Designing an antibody Fv against a DUF2158 protein

The binder covers a patch of short strands, loops and a small helical stretch on the DUF2158 domain-containing protein of Adhaeribacter rhizoryzae. This surface mixes hydrophobic side chains with polar and charged ones. Every structure here, like every effect on binding, is predicted by computation rather than measured.

Target sequence: MLPCYYLPSSTALNFLLTNFYFKNMPKNFKTGDSVILKSGNKMMTVDYLTKTGLYNCRWYEGMALKEATFNPEDLLLKNRKHG

Starting Fv: VH: QVQLTESGPGLVAPSQSLSITCTVSGFSLKDYYMHWVRQPPGKGLEWLVVIDTEGDPLYNSALKSRLSISKDNSKSQVFLKMNSLQTDDTAMYYCARLTLNNYWGQGTTLTVSS VL: DIELTQSPATLSVTPGDSVSLSCRASQSVNIGLHWYQQKSHESPRLLIKYASELASGIPSRFSGSGSGTDFTLSINSVETEDFGMYFCQQSNKDPYTFGGGTKLEIK

A model of the two together, with the target as the first chain:
Amino acid sequence: MLPCYYLPSSTALNFLLTNFYFKNMPKNFKTGDSVILKSGNKMMTVDYLTKTGLYNCRWYEGMALKEATFNPEDLLLKNRKHG
Amino acid sequence: QVQLTESGPGLVAPSQSLSITCTVSGFSLKDYYMHWVRQPPGKGLEWLVVIDTEGDPLYNSALKSRLSISKDNSKSQVFLKMNSLQTDDTAMYYCARLTLNNYWGQGTTLTVSS
Amino acid sequence: DIELTQSPATLSVTPGDSVSLSCRASQSVNIGLHWYQQKSHESPRLLIKYASELASGIPSRFSGSGSGTDFTLSINSVETEDFGMYFCQQSNKDPYTFGGGTKLEIK
């Protein structure tokens, strides 16, 4: 069988479908992730998930440590720490 | 499209229990936090409870002794129970999905009266 | 629990007026303060999130400001469809709490 690598890419299709589903799935951030608000450019670090399903995030303004909670749909992941 | 629909008994006598159901469509209930909020006639909104994706609740502390929440992911239903009803529990009861997008049901009216 | 106090309780205005509604938190909520509109016989509608960000589809005559404990919702040139109830809600500390509301009514 000459074109065994002619797989109609069910792998490529699965990749596209997986990427499409990830864009539409609820977001799951991890402690230590670097995130921003979709509406802004402030880099924040994810601290923890609240019992109401928001993420507490921390950032610095000068020397002052700030924190607030954010709806996961308003956040974008910028960097994930491996540990 | 995302839809949330509350259903309940409408009229209940004092000291009885409320059971209301939120039926959802357009999303998988297992993936979202769900909230209940009530509104007495002509008054403001009072947050009651949230249930997380694992089924664990956080209750409004003032009402915790009278509230119980559960869900059935396979039926796409969230259940709210409130015991020992009094006339000041008369309100519109809303279910809502607030975590990722802001969706509210149309509400169901509860009247507690003899 | 964080108490949210809204003032005034009622605001009577003529269409075209500009107005400001106040929400004060009993302790800091940073920017985790949101505004809802509720018209008669309707469910609440999100207007402003994180103190100042317009929600999708909300007209630019609405704006929000503040952080910490003092917050303001402003409506520039009130239109007839704007009459109704306005609530603030905080999500910065569990549990969520709502203000008592401000009724915007026609004078």
């Amino acid at each position: 069988m000459l074109p065994c690598y002619y797989l109609p890419s069910s792998t490529a299709l699965n990749f596209l479908l997986t990427n499409f589903y990830f864009k539409n799935m609820p977001k799951n951030f991890k402690t230590g992730d670097s995130v921003i608000l979709k509406s802004g450019n402030k880099m924040m670090t994810v601290d923890y998930l609240t019992k109401t399903g928001l993420y507490n995030c921390r950032w610095y303004e000068g020397m002052a440590l700030k924190e607030a909670t954010f709806n996961p749909e308003d956040l974008l992941l910028k960097n994930r720490k491996h540990g | 499209q995302v839809q949330l629909t509350e259903s309940g008994p409408g009229l209940v006598a004092p000291s009885q229990s409320l059971s209301i159901t939120c039926t959802v469509s357009g999303f998988s209930l297992k993936d979202y936090y769900m909230h209940w909020v009530r509104q007495p006639p002509g008054k403001g909104l009072e947050w009651l409870v949230v249930i997380d994706t694992e089924g664990d609740p956080l209750y409004n502390s003032a009402l915790k002794s009278r509230l119980s929440i559960s869900k059935d992911n396979s039926k796409s239903q969230v259940f709210l129970k409130m015991n020992s009803l009094q006339t000041d529990d008369t309100a519109m009861y809303y279910c809502a999905r607030l975590t990722l997008n802001n969706y509210w049901g149309q509400g169901t009216t509860l009247t507690v009266s003899s | 629990d964080i108490e949210l106090t809204q003032s005034p309780a009622t605001l009577s205005v003529t269409p075209g007026d500009s107005v400001s509604l106040s929400c004060r938190a009993s302790q800091s909520v940073n920017i985790g303060l949101h505004w809802y509109q509720q018209k008669s016989h309707e469910s609440p509608r999100l207007l402003i999130k994180y103190a100042s960000e317009l929600a999708s589809g909300i007209p630019s005559r609405f704006s929000g400001s503040g952080s910490g404990t003092d917050f303001t919702l402003s409506i520039n040139s009130v239109e007839t469809e704007d009459f109704g109830m306005y609530f603030c809600q905080q999500s910065n500390k569990d549990p969520y709490t709502f203000g008592g509301g401000t009724k915007l009514e026609i004078k």

Numbering is sequential along each chain. Binder residues carry VH or VL, and all others belong to the target. Each variant is made from, and compared with, the best design so far, called the reference.

What happens with VL Y50->A and VL D94->N? Predicted affinity is much lower. In the starting design, VL Y50 in CDR-L2 rests against L37, F70 and D74 and hydrogen-bonds to D74 and the N71 backbone, while VL D94 in CDR-L3 bonds to T52 and the K51 backbone. The variant cannot be placed reliably, so its contacts are unknown. Losing the tyrosine's ring and hydroxyl is a plausible cause.

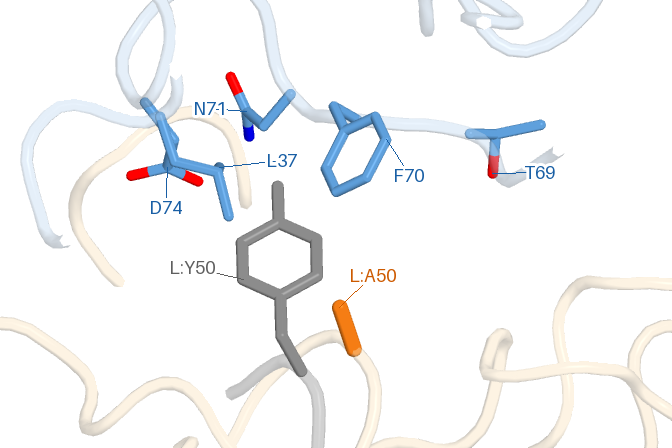
VL Y50->A, overlaid on the earlier pose near F70, N71 and D74, with the old side chain gray, the new one orange and target residues blue. Throughout, dashed lines are the polar contacts of just the one model drawn; the discussion ignores those that don't recur across predictions.

How does the Fv respond to VH Y33->I and VH V50->Y? Predicted affinity falls sharply, and no dependable pose emerges. VH Y33 in CDR-H1 normally lies over T52 and G53, with VH V50 in CDR-H2 also against T52. Moving the aromatic bulk between these positions may spoil the fit around that target loop.

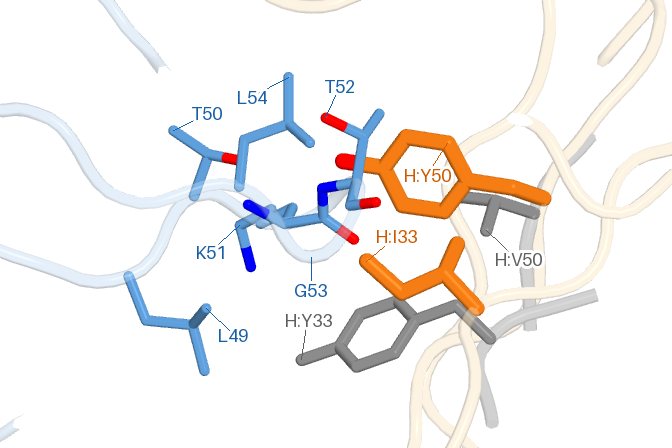
VH Y33->I and VH V50->Y, overlaid on the earlier pose around K51, T52 and G53.

What do VL S91->T and VL N92->R do in CDR-L3? They give higher predicted affinity and become part of the reference. VL T91 keeps the backbone hydrogen bond to T69, adds a side-chain bond to it and touches L54. VL R92 trades the asparagine's contacts with A68 and T69 for a salt bridge to E67. Nearby, VL I31 reaches W59 and VL Y96 bonds to T52, while VL D94 loses its hydrogen bonds. Either swap could supply the gain.

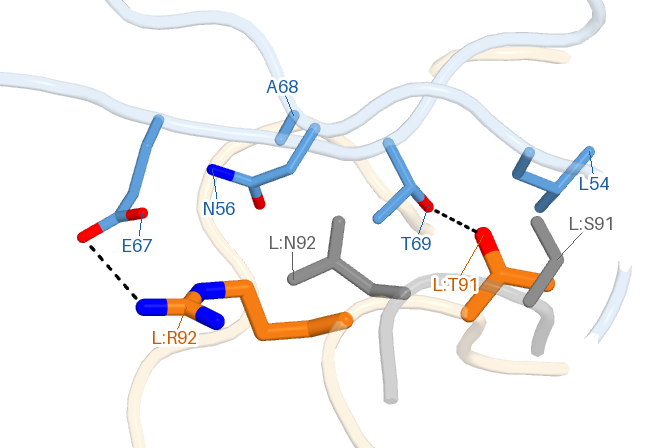
VL S91->T and VL N92->R with L54, E67 and T69.

What comes of VH L100->R, VL K49->R, VL E53->H and VL R92->H together? The result is much lower predicted affinity. VH R100 in CDR-H3 touches E73 as the leucine does, with no salt bridge. Framework residue VL R49 preserves the bridge to D74, and VL H53 in CDR-L2 still bonds to S39. VL H92, shorter than arginine and mostly uncharged, loses the bridge to E67. That may contribute, as may the loss of VH T99's backbone bond to N71.

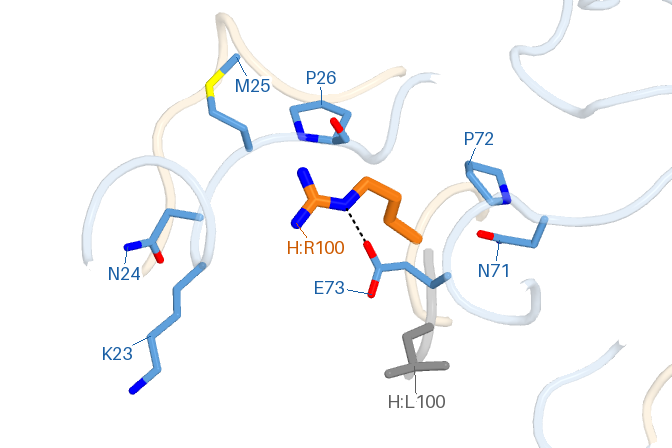
VH L100->R near N71, P72 and E73, with the old binder overlaid on the new pose.

And VH Y33->V, VH L100->K, VL E53->K and VL R92->K? Predicted affinity is far lower. VH V33 reaches T52 but not G53, VL K53 gives up the bond to S39, and VL K92 touches E67 without a salt bridge. VH T99 loses its bond to N71. A backbone bond from VH K100 to E73 and a bridge from VH D52 to K51 apparently cannot compensate.

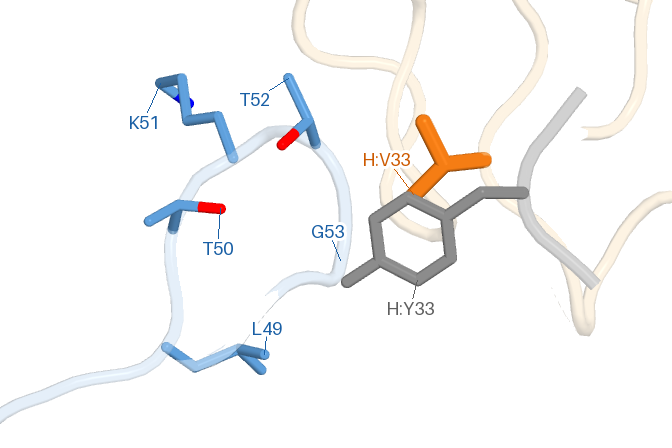
VH Y33->V beside T52 and G53.

Where do VH Y32->Q and VL Y50->W lead? To much lower predicted affinity, with the binder's placement uncertain. VH Y32 in CDR-H1 only grazes E73 in the reference, so suspicion falls more on VL Y50. Tryptophan remains aromatic, but it is bulkier and lacks the hydroxyl suited to bonding with D74.

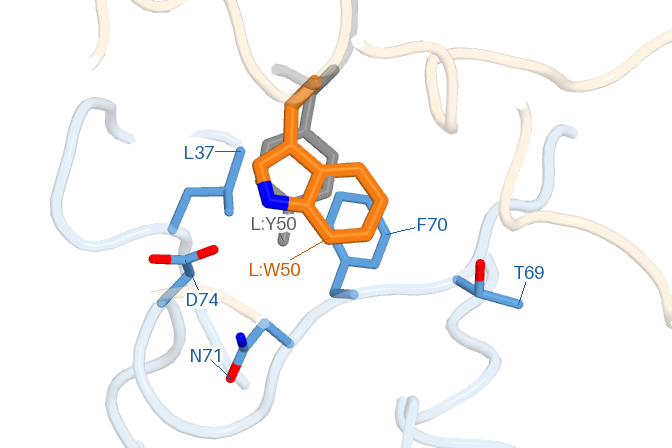
VL Y50->W, overlaid on the earlier pose by L37, F70 and D74.

How about VH Y33->R with VL I31->M? Predicted affinity drops steeply, and the complex has no trustworthy model. Arginine replaces the flat ring over T52 and G53 with a flexible, charged chain. Methionine replaces the branched CDR-L1 side chain that meets W59 and F70. Either could loosen the packing.

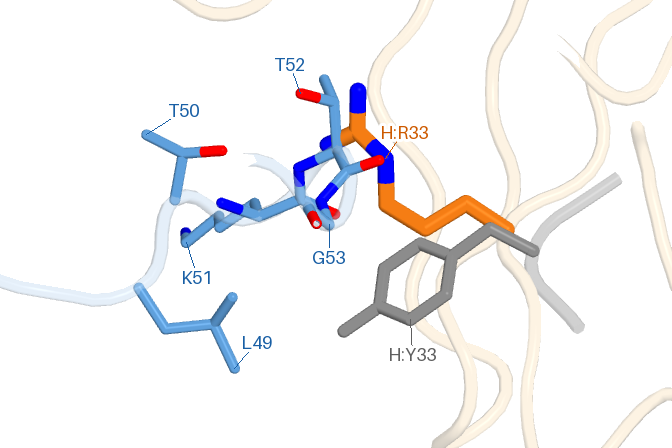
VH Y33->R, overlaid on the earlier pose next to K51, T52 and G53.

What follows from VH E54->D and VH L58->H in CDR-H2? Predicted affinity is higher, and both swaps carry forward. VH position 54 has no lasting target contact with either acid, and VH H58 lies against K51 as the leucine does. VH D31 gains contact with P26, but these small differences do not clearly explain the improvement.

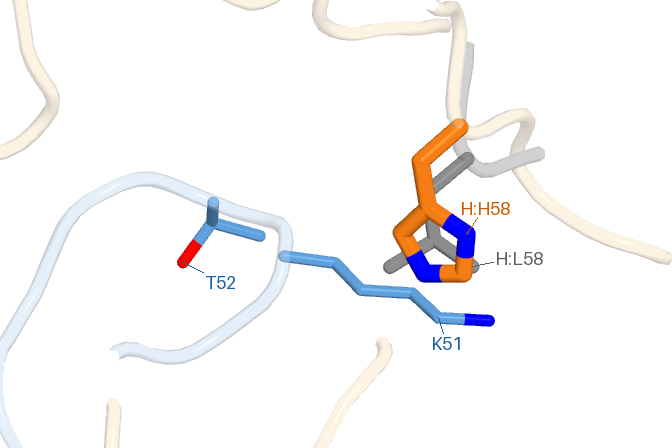
VH L58->H beside K51 and T52.

What is the effect of VH Y33->D plus VH L98->I? This variant has much lower predicted affinity. VH D33 forms a salt bridge to K27 and bonds to the G53 backbone, but gives up the ring's packing on T52 and G53. In CDR-H3, VH I98 loses the leucine's contact with E73 and only brushes N71, while VH Y32 loses a bond to the N24 backbone. The new polar contacts seem a poor exchange.

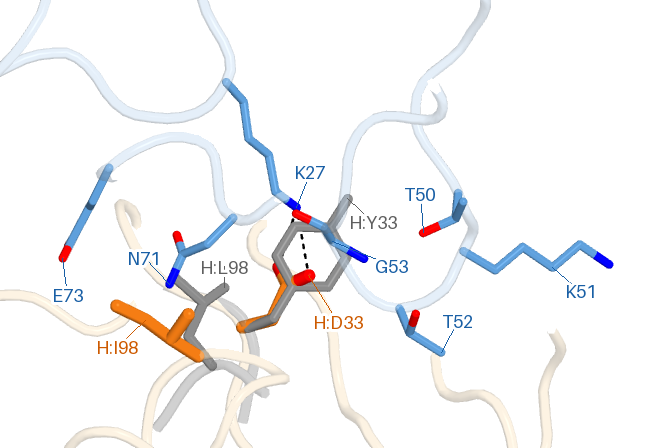
VH Y33->D and VH L98->I with K27, G53, N71 and E73.

What if VL Y50->F and VL Y96->F remove just the hydroxyls? Predicted affinity is far lower, and the pose becomes doubtful. Phenylalanine cannot reproduce VL Y50's side-chain hydrogen bonding at N71 and D74, or VL Y96's bond from CDR-L3 to T52. This suggests that at least one hydroxyl matters.

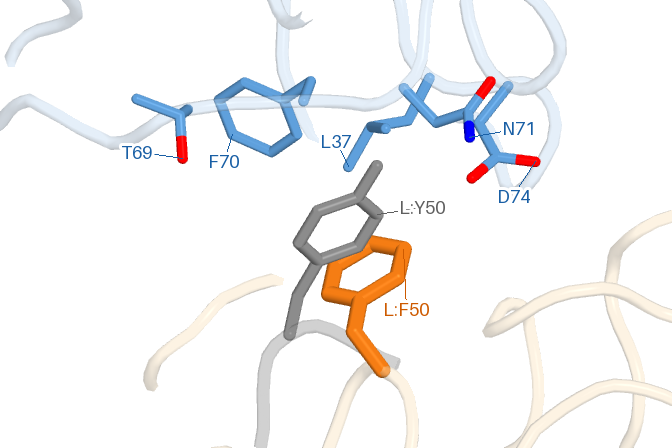
VL Y50->F near F70, N71 and D74.

How do VH L100->G and VL Y96->I fare? Predicted affinity is about the same, so the reference stays. VL I96 still touches T52 but loses the hydrogen bond and the contact with L54. VH G100 bonds to N71 through its backbone, where leucine only skims it, and VH L98 gains a similar bond. Gains and losses may cancel. Because the VL Y96 hydroxyl is dispensable here, VL Y50 looks the likelier cause of the preceding drop.

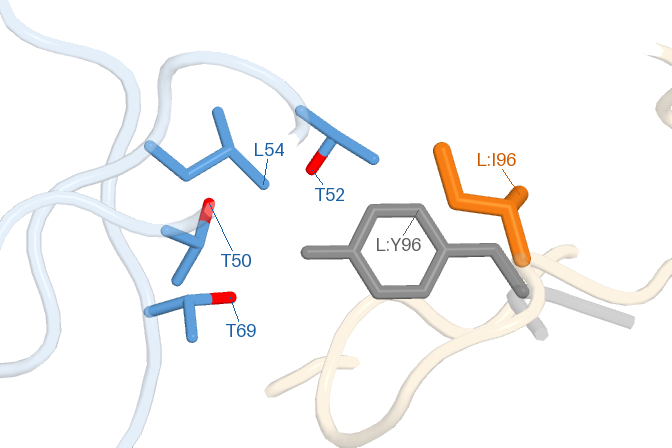
VL Y96->I beside T52 and L54.

What results from VH L98->Q and VL T91->V? A large fall in predicted affinity. VH Q98 loses the packing against E73 and makes only glancing contacts. VL V91 keeps the contact with L54 and the backbone bond to T69, but has a methyl in place of the hydroxyl that bonds to T69. Either loss could be responsible.

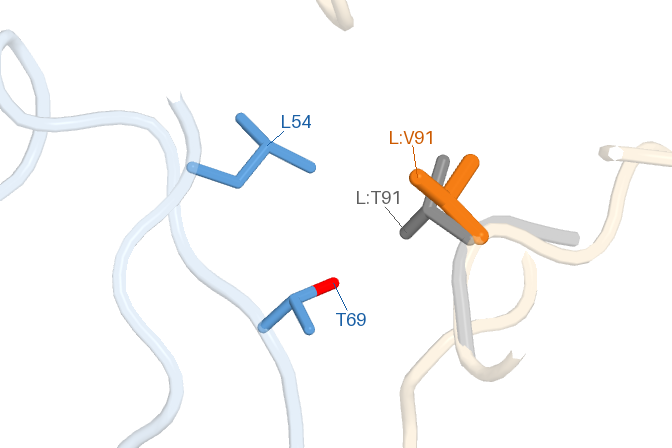
VL T91->V with L54 and T69.

What about VH T99->S, VH L100->G, VL G32->N and VL K93->S? Predicted affinity is higher, making this the new reference. In CDR-L1, where glycine has no stable contact, VL N32 lies against A68 and T69 and bonds to both the backbone and side chain of T69. VH G100 and VH L98 make backbone bonds to N71. VH S99 loses the threonine's contact with L54, and VL position 93 still has no steady partner. VL Y50 also leaves L37. The asparagine is an appealing explanation, though no variant tests it alone.

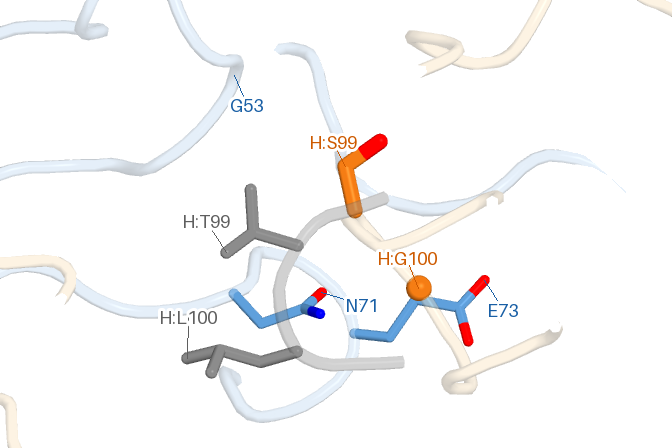
VH T99->S and VH L100->G near G53, N71 and E73, with the old binder overlaid on the new pose.

Do VL E53->I and VL A55->V in CDR-L2 change anything? Predicted affinity is essentially unchanged, and neither is kept. Isoleucine gives up the glutamate's bond to S39 but also removes a negative charge close to D74, and these effects may offset each other. VL position 55 makes no lasting contact before or after.

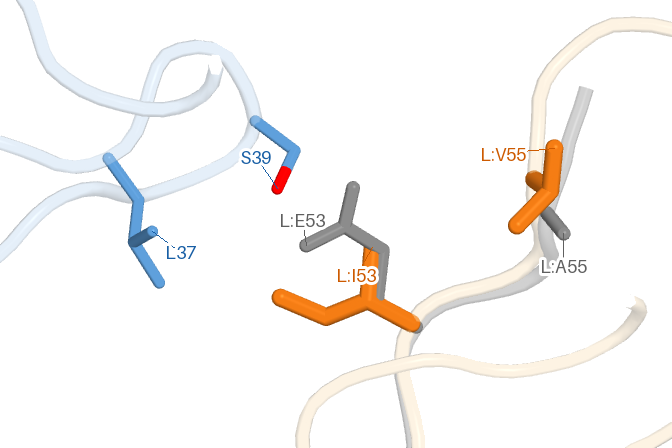
VL E53->I and VL A55->V, shown with L37 and S39.

And when VL E53->I is paired with VH D52->S? Predicted affinity holds level, leaving the reference in place. VL I53 again only brushes L37 and S39, and VH position 52 in CDR-H2 has no steady target contact either way. The bond to S39 appears replaceable.

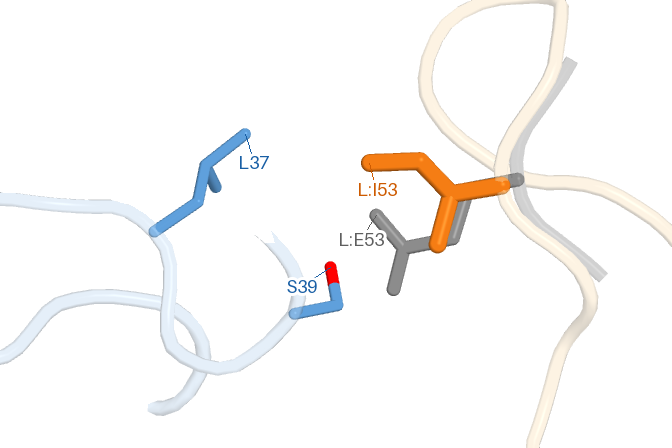
VL E53->I next to L37 and S39.

What do VH Y33->S and VH H58->K bring? Much lower predicted affinity. VH S33 touches T52 and bonds to the K51 backbone but no longer covers G53. VH K58 loses the histidine's contact with K51, perhaps through repulsion between the lysines, and framework residue VH W47 loses contact with T52.

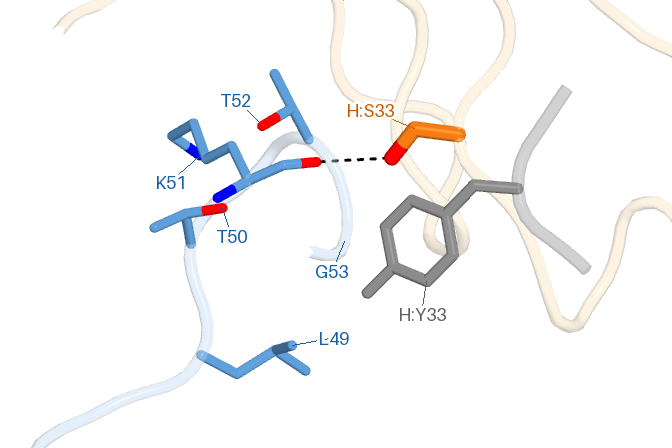
VH Y33->S beside K51, T52 and G53.

What happens with VH R97->N, VL Y50->K, VL R92->Y and VL D94->A? Predicted affinity is far lower, with no reliable pose. In the reference, VH R97 in CDR-H3 and VL D94 only graze E73 and T52, respectively. VL R92 now bonds to N56, and VL Y50 still engages F70, N71 and D74, so replacing these residues is the likelier cost.

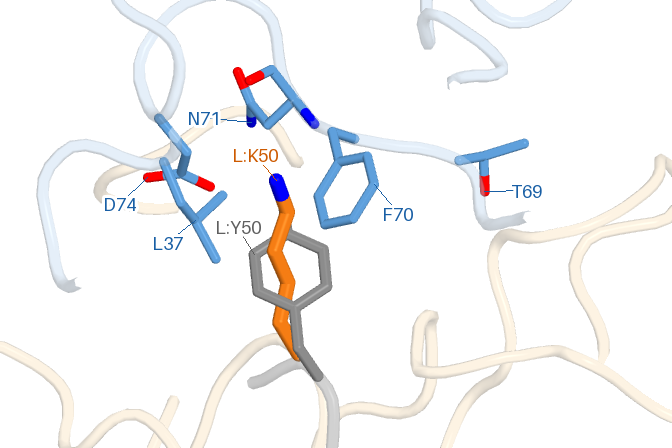
VL Y50->K, overlaid on the earlier pose near F70, N71 and D74.

The best design overall carries VH E54->D, VH L58->H, VH T99->S, VH L100->G, VL G32->N, VL S91->T, VL N92->R and VL K93->S. Its predicted affinity is much higher than the starting Fv's, and its interface is modelled with confidence.

Final Fv: VH: QVQLTESGPGLVAPSQSLSITCTVSGFSLKDYYMHWVRQPPGKGLEWLVVIDTDGDPHYNSALKSRLSISKDNSKSQVFLKMNSLQTDDTAMYYCARLSGNNYWGQGTTLTVSS VL: DIELTQSPATLSVTPGDSVSLSCRASQSVNINLHWYQQKSHESPRLLIKYASELASGIPSRFSGSGSGTDFTLSINSVETEDFGMYFCQQTRSDPYTFGGGTKLEIK

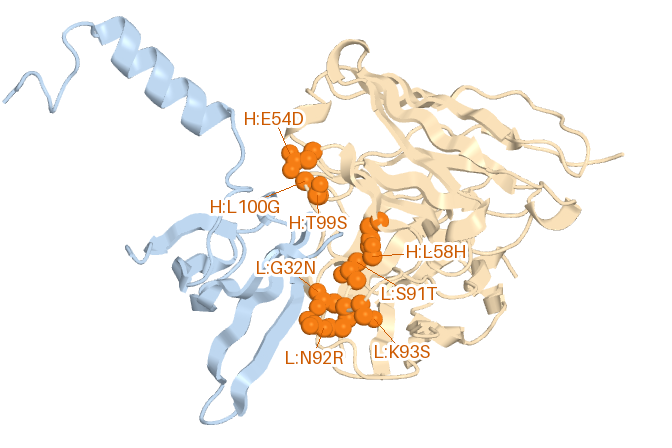
The whole final complex, with the target pale blue, the binder pale orange and side chains that differ from the start as orange spheres.

What, then, does this target want? The predictions favor tyrosine at VL 50, with its ring against F70 and its hydroxyl available to N71 and D74, and tyrosine at VH 33, covering T52 and G53. Every variant replacing either has much lower predicted affinity, although each also carries other swaps.

Along the strand around T69, the predictions favor compact polar side chains, asparagine at VL 32 and threonine at VL 91, with hydrophobic VL I31 against F70 and arginine at VL 92 within reach of E67 or N56. In CDR-H3, they favor leucine at VH 98 and accommodate glycine at VH 100, both bonding to N71 through the backbone. VL K49 pairs with D74, and VH H58 rests against K51. VL 53 and VL 96 can accept isoleucine in the combinations tried.

The predictions argue against trading the ring at VH 33 for polar contacts, removing the hydroxyl at VL 50, or adding positive charge at VH 100 simply because acidic E73 is close.